# Swap by swap: a nanobody against the molybdopterin synthase sulfur carrier

The target is the molybdopterin synthase sulfur carrier subunit from Planctomycetota.

Target sequence: MTFTVKLFAAMRDLAGSDTVEVELPDGTTVGDLRREIAKQIPLARTLLLRSNIAVNHEAAENEQPLQTADEVAVIPPVSGG

Starting nanobody, numbered sequentially along the chain: QVQLQESGGGLVQAGGSLRLSCAASGRTFGIVETGWFRKAPGKEREFVAAINFERSKIYYADSVKGRFAFSRDNAKNTVYLQMNSLKPEDTAVYYCVAVKKLSDDDDDDDMYDYWGQGTQVTVSS

Structure prediction before any mutation:
């Protein structure tokens, strides 16, 4: 499975792109996708842990299985400082 | 365990160039990515550029693409940021960062970030 993961705000900055391409085996989960992004963009690891993964416009848990047609995005936390 | 020392900052006129250096020392084996961040007064720290050694890939923030060039000298454990066509909005303290993998396990996500002290870059209009 290949995902073009949408990136916003500080995640976009850390990746240097609006998207990141993630290739995962069939039967993988949102948590596996998060780990793969962290391997590709090590400097984003802390922000990624604080970010939600949205699947088809809804926040998803790490255990949720991914499907080939899923739209995936990383949603960084709102600034609340 | 890893010490990073930035150099090459200073005052430069708009349109000018600077070359930043970041020398790594200590237990540098296992560094998988190095990069540059910058912090300007009144702004959040922002990403500038990085090189990922495992993927052989260089990344730039959109604001610096085409103006900044990242390079590496493995023999000296040193990375460089060549900054051309500098603008007043590039004024910031520039920090070097290195990400070290704590294990050689392919599935291990244990990593640690080491940061330098920063070097000031000031671009006058």
């Amino acid at each position: 499975m290949t995902f073009t993961v949408k990136l916003f705000a500080a995640m976009r900055d850390l990746a240097g792109s609006d998207t990141v391409e993630v290739e995962l085996p069939d039967g993988t989960t949102v948590g596996d996708l998060r780990r793969e992004i962290a391997k590709q963009i090590p400097l984003a690891r802390t922000l990624l842990l604080r970010s939600n993964i949205a699947v088809n416009h809804e926040a998803a848990e790490n255990e949720q299985p991914l499907q080939t047609a899923d739209e995936v995005a990383v949603i960084p936390p709102v600034s609340g400082g | 365990q890893v010490q990073l020392q930035e150099s090459g900052g200073g005052l430069v006129q708009a349109g000018g160039s600077l070359r930043l250096s970041c020398a790594a020392s200590g237990r540098t084996f296992g560094i998988v990515e190095t990069g540059w961040f910058r912090k300007a007064p009144g702004k959040e720290r922002e990403f500038v550029a990085a090189i990922n050694f495992e993927r052989s890939k260089i990344y730039y923030a959109d604001s610096v693409k085409g103006r900044f060039a990242f390079s590496r000298d493995n023999a000296k454990n040193t990375v460089y940021l060549q900054m051309n066509s500098l603008k007043p909005e590039d004024t910031a303290v520039y920090y070097c960062v290195a990400v070290k993998k704590l294990s050689d396990d392919d599935d291990d996500d244990d990593m640690y970030d080491y940061w330098g002290q920063g070097t000031q870059v000031t671009v006058s209009s």

All structures and binding outcomes here are computed predictions, not experimental measurements.

## 1. G35Y/Y59I

Q: Does G35Y/Y59I make this nanobody a better binder?

A: No, a far worse one is predicted. Binder G35 in CDR1 only grazes target L43, while binder Y59 in CDR2 brushes target A15 and Q40. The variant has no reliable pose. Tyrosine may not fit where glycine sits, but its effect cannot be separated from the isoleucine's.

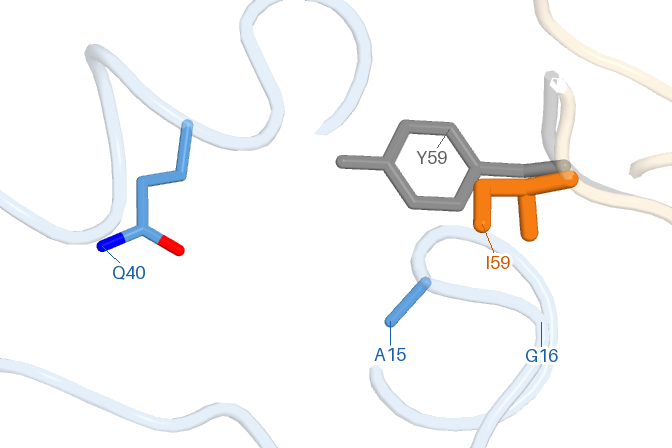
Y59I overlaid on the earlier pose, with the old side chain gray, the new one orange, and target A15, G16 and Q40 blue. Dashes in these pictures mark polar contacts in a single prediction; the text goes by what most predictions agree on, which may be fewer bonds.

## 2. N52Y/D113Y

Q: Which direction does predicted affinity move with N52Y/D113Y?

A: Sharply downward. Binder N52 lightly touches target K39, Q40 and P42, and binder D113 in CDR3 forms a salt bridge with target R45. The swaps add bulk and remove the charge behind that bridge. Either change could explain why the variant cannot be placed with confidence.

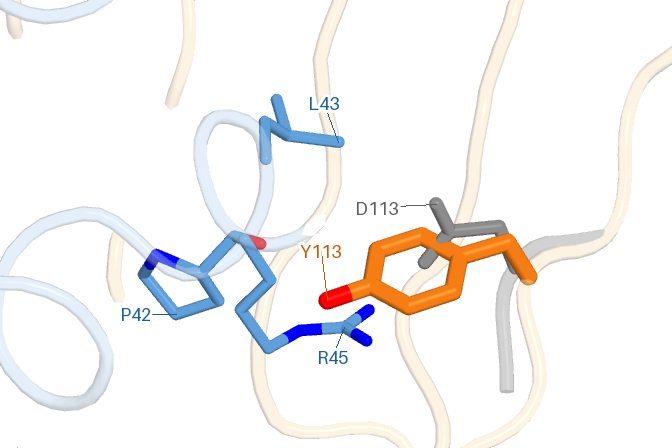
D113Y overlaid on the earlier pose, beside target P42, L43 and R45.

## 3. N52Y/R55T

Q: What is the expected affinity change for the N52Y/R55T variant?

A: A large decrease. Both binder residues sit in CDR2 near target Q40, which N52 skims and R55 rests against. No trustworthy pose emerges after the swaps. The ring may crowd the target, and the short threonine may fail to reach it.

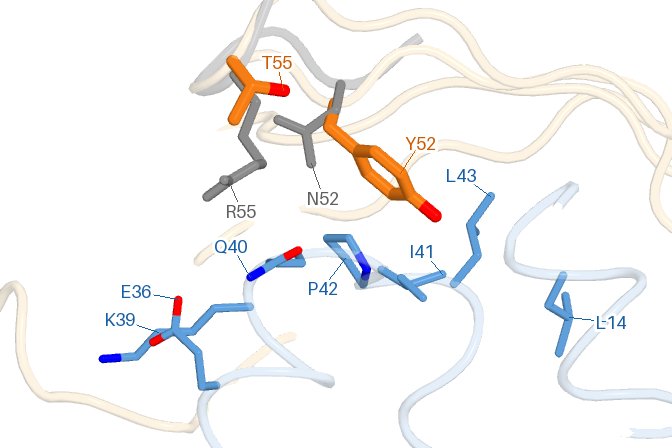
N52Y/R55T overlaid on the earlier pose, with target L14, E36 and K39 through L43.

## 4. V97L/V99R

Q: Does V97L/V99R improve the binder?

A: No, predicted binding is far weaker, and the pose becomes uncertain. In CDR3, both valines lie against target L43, and V99 also meets target P42. Small nonpolar side chains suit this greasy patch, so a larger leucine, a charged arginine or both probably disturb the fit.

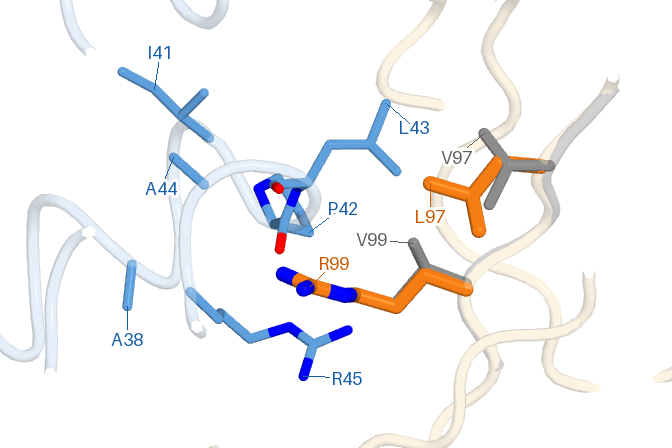
V97L/V99R overlaid on the earlier pose, with target A38 and I41 through R45.

## 5. R55T

Q: Which way does predicted affinity move with R55T alone?

A: Downward. The binder's long arginine lies against target Q40, a contact threonine is probably too short to keep, though there is no dependable pose to confirm it. The loss is milder than with N52Y/R55T, which suggests that N52Y does additional harm in that pair.

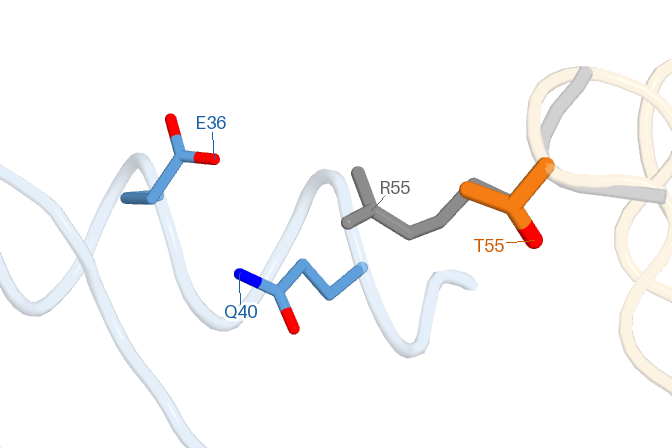
R55T overlaid on the earlier pose, near target E36 and Q40.

## 6. V97F/D109Y

Q: What affinity change is expected for V97F/D109Y?

A: A large decrease, so the starting nanobody remains the best design so far. Binder V97 sits against target L43, while binder D109 only skirts target R35 and K39. The variant has no convincing placement. Both variants that enlarge V97 fare badly, hinting at limited room, but neither tests that swap alone.

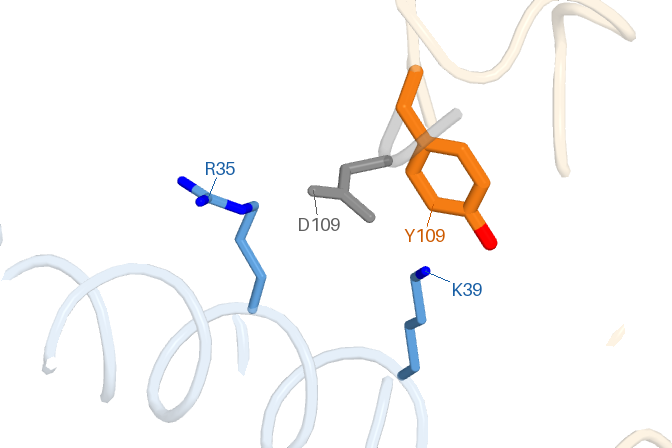
D109Y overlaid on the earlier pose, near target R35 and K39.

## 7. E54I/D109N

Q: Does E54I/D109N make this a better binder?

A: Yes, a far better one is predicted, and both swaps carry forward. Binder E54 has no stable contact, whereas I54 settles against target P42, a good nonpolar match. Where binder D109 hardly meets the target, N109 hydrogen-bonds to the backbone of target R35 and leans on K39. Binder N52 also gains a hydrogen bond to the backbone of target Q40. Either swap, or both, could drive the gain.

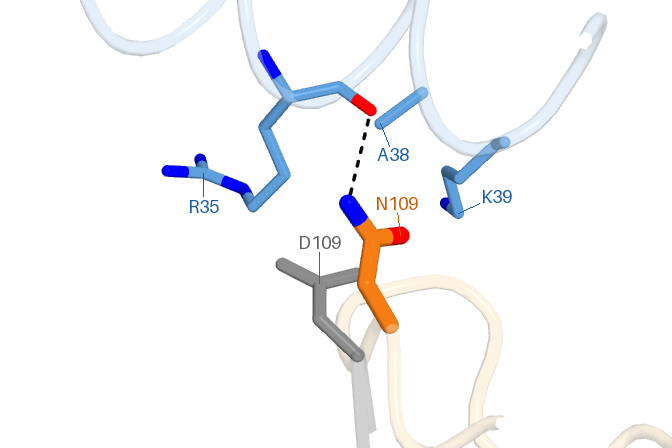
D109N with target R35, A38 and K39.

## 8. D106Q

Q: Which direction does modelled affinity move with D106Q?

A: Essentially nowhere, and the swap is not kept. Binder D106 in CDR3 hydrogen-bonds through its backbone to target K39, while Q106 makes no lasting contact. The bond from binder N109 to target R35 also disappears. These bonds may therefore contribute little overall.

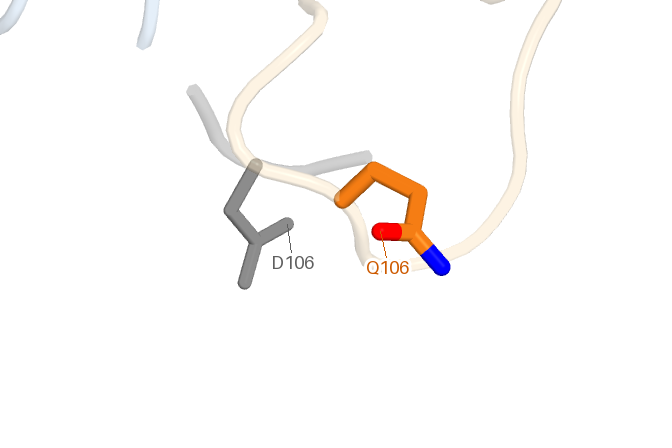
D106Q, with the old binder overlaid on the new pose and no target residue close enough to draw.

## 9. T34S

Q: What is the expected affinity change for T34S?

A: None to speak of, so T34 stays. This binder CDR1 residue just grazes target L43, and serine has no consistent contact. Removing a methyl group probably costs little when the contact is so marginal.

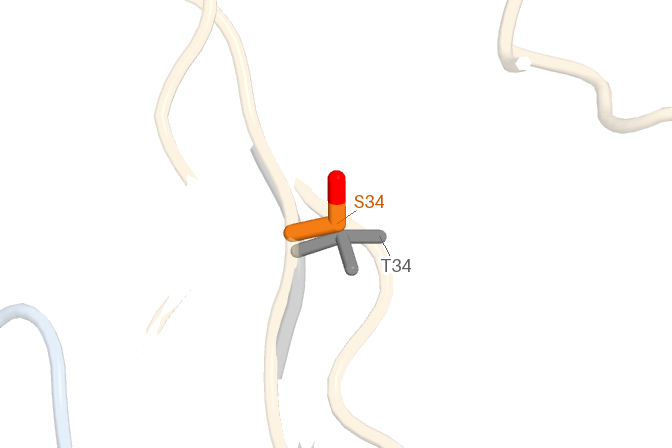
T34S, with no target residue close enough to draw.

## 10. N52G

Q: Is the nanobody a better binder with N52G?

A: No, it is predicted to be far worse. In the best design so far, N52 hydrogen-bonds to the backbone of target Q40. Glycine has no side chain to offer, and the variant lacks a reliable pose. The missing bond is a likely cause, although glycine may also loosen CDR2.

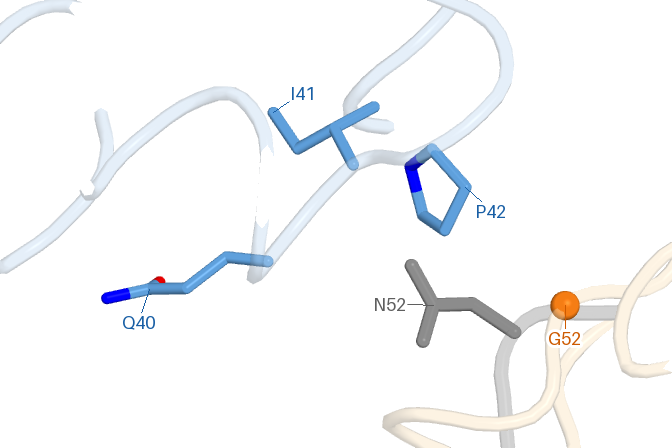
N52G with target Q40, I41 and P42.

## 11. Y59T

Q: Where does predicted affinity go with Y59T?

A: Upward, making this the best design so far. Binder Y59 by now lies across target L14, A15 and G16, while threonine touches only G16. Binder K57 gains a hydrogen bond to the backbone of target A15, and binder N109 loses its bond to target R35. The smaller side chain may let CDR2 settle closer to the end of the target's helix.

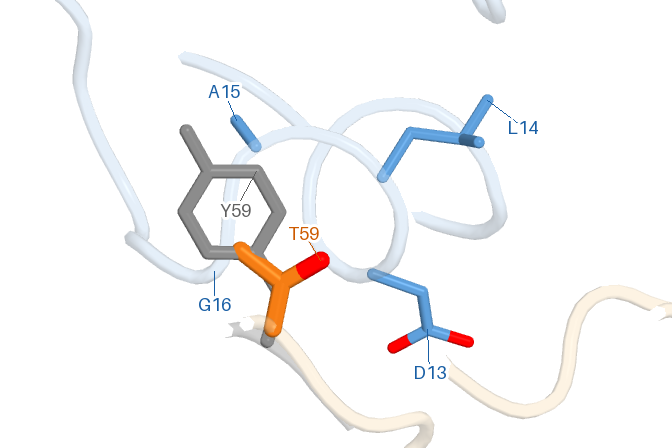
Y59T with target D13, L14, A15 and G16.

## 12. F53Y

Q: What change in affinity is expected for F53Y?

A: An increase, and the swap carries forward. Neither ring at this CDR2 position makes steady contact with the target. Binder N109 picks up packing against target K39, but the contacts do not directly explain the gain. The added hydroxyl might influence the loop's shape.

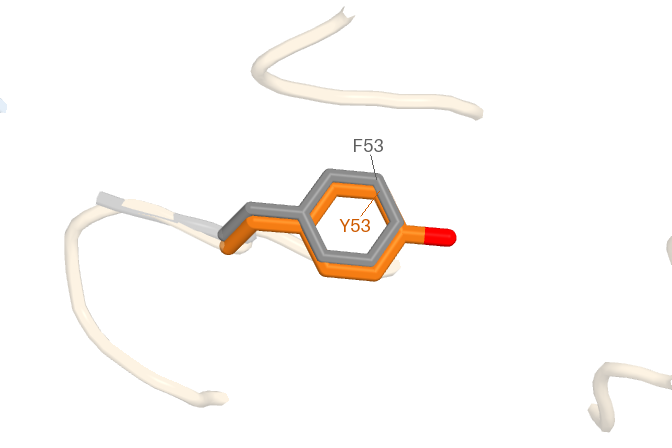
F53Y, with no target residue near enough to show.

## 13. T59E

Q: Does T59E make the binder any better?

A: No, predicted binding is far worse. In the best design so far, T59 contacts target L14, A15 and G16, and glutamate does the same, although binder R55 loses its packing against target A15. Charge may be the problem: glutamate brings a carboxylate near target D13 and onto a surface with no evident positive partner.

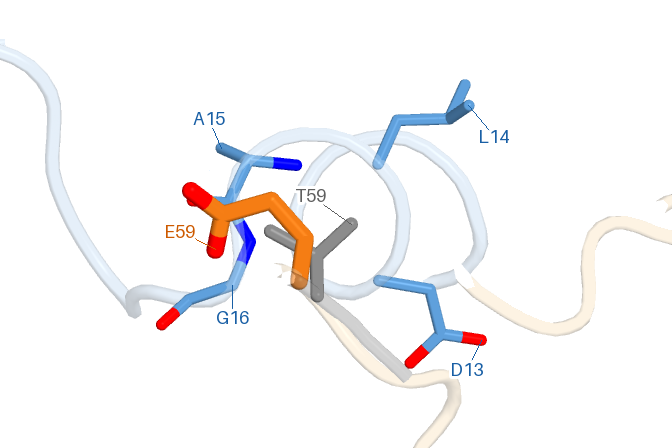
T59E with target D13, L14, A15 and G16.

## 14. N109E

Q: Which direction does computed affinity move with N109E?

A: It stays about where it is, and N109 is retained. At this stage, binder N109 again hydrogen-bonds to the backbone of target R35 and rests on K39. Glutamate lies against both and forms a salt bridge with R35. Trading the hydrogen bond for a charge pair appears to be a roughly even exchange.

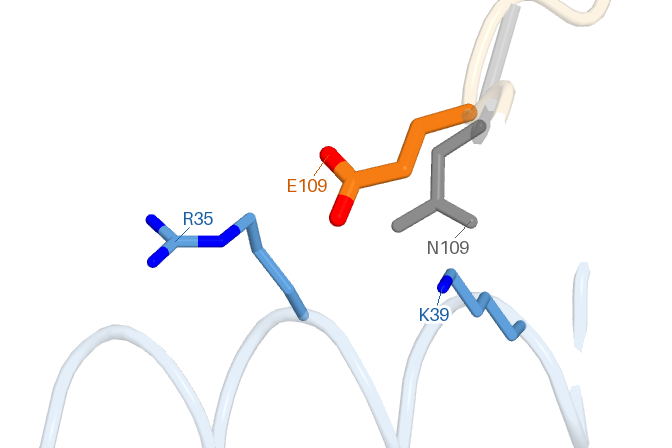
N109E with target R35 and K39.

## 15. N52E/D113P

Q: What is the expected affinity change for N52E/D113P?

A: A large decrease, with no dependable pose. Before the swaps, binder N52 bonds to the backbone of target Q40, and binder D113 pairs with target R45. Glutamate's side chain cannot donate a hydrogen bond as asparagine's can, while proline removes a charge and constrains the backbone. Either could be responsible.

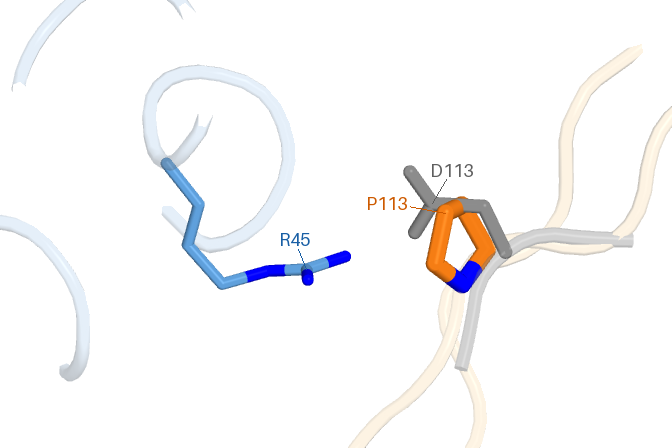
D113P overlaid on the earlier pose, beside target R45.

## 16. D106Y

Q: Does D106Y make this a better binder?

A: No, predicted binding is about the same, so D106 stays. Binder Y106 keeps the backbone hydrogen bond to target K39, adds a hydrogen bond to target E36, and lies against both. The extra contacts bring no clear benefit, perhaps because holding a flexible loop in place has its own cost.

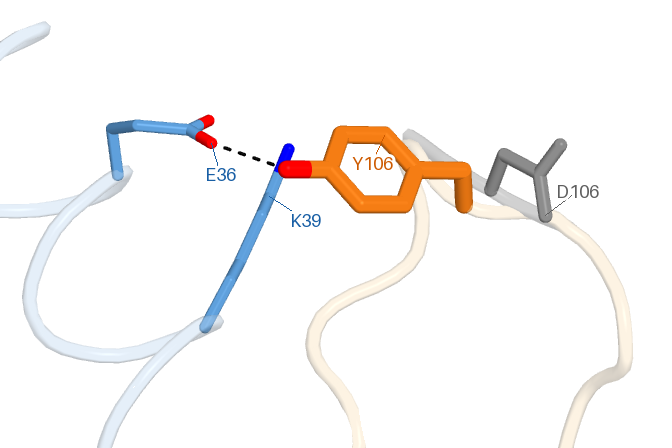
D106Y with target E36 and K39.

## What this target wants from a binder

The best design overall carries F53Y/E54I/Y59T/D109N. It is predicted to bind far better than the start, and its interface is modelled with confidence.

Final sequence: QVQLQESGGGLVQAGGSLRLSCAASGRTFGIVETGWFRKAPGKEREFVAAINYIRSKITYADSVKGRFAFSRDNAKNTVYLQMNSLKPEDTAVYYCVAVKKLSDDDDDNDMYDYWGQGTQVTVSS

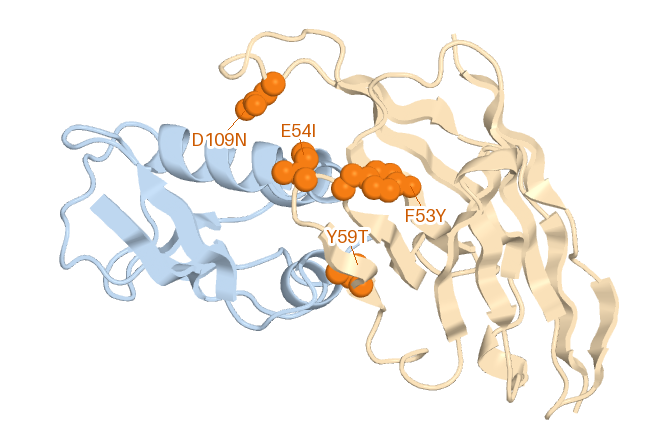
The final complex, with the target pale blue, the binder pale orange, and side chains that differ from the start as orange spheres.

The predictions favor a snug, mostly nonpolar cover over target P42 and L43. Binder V32, F37, I54, V97, V99 and M111 supply it, while binder E33 packs there and hydrogen-bonds to the backbone of target L43.

Around that patch, they favor polar groups that reach the target's backbone. Binder N52 bonds to target Q40, and every variant replacing it does far worse. The binder's long R55 and K57 reach target A15, with K57 also bonding to G16. Nearby, binder position 59 does better with small, neutral threonine than with tyrosine or glutamate. Binder D113 and D62 form salt bridges with target R45 and R12, respectively, though neither is tested alone. Tyrosine is favored over phenylalanine at binder position 53, apparently for indirect reasons.

The predictions argue against replacing binder N52, shortening R55 to threonine or putting an acid at position 59. Paired swaps also suggest caution about adding bulk at binder positions 35 and 97, adding charge at 99 or removing it at 113. Binder position 106 tolerates glutamine and tyrosine, and 109 does about as well with glutamate as with asparagine, so a new contact at either site does not by itself mean stronger predicted binding.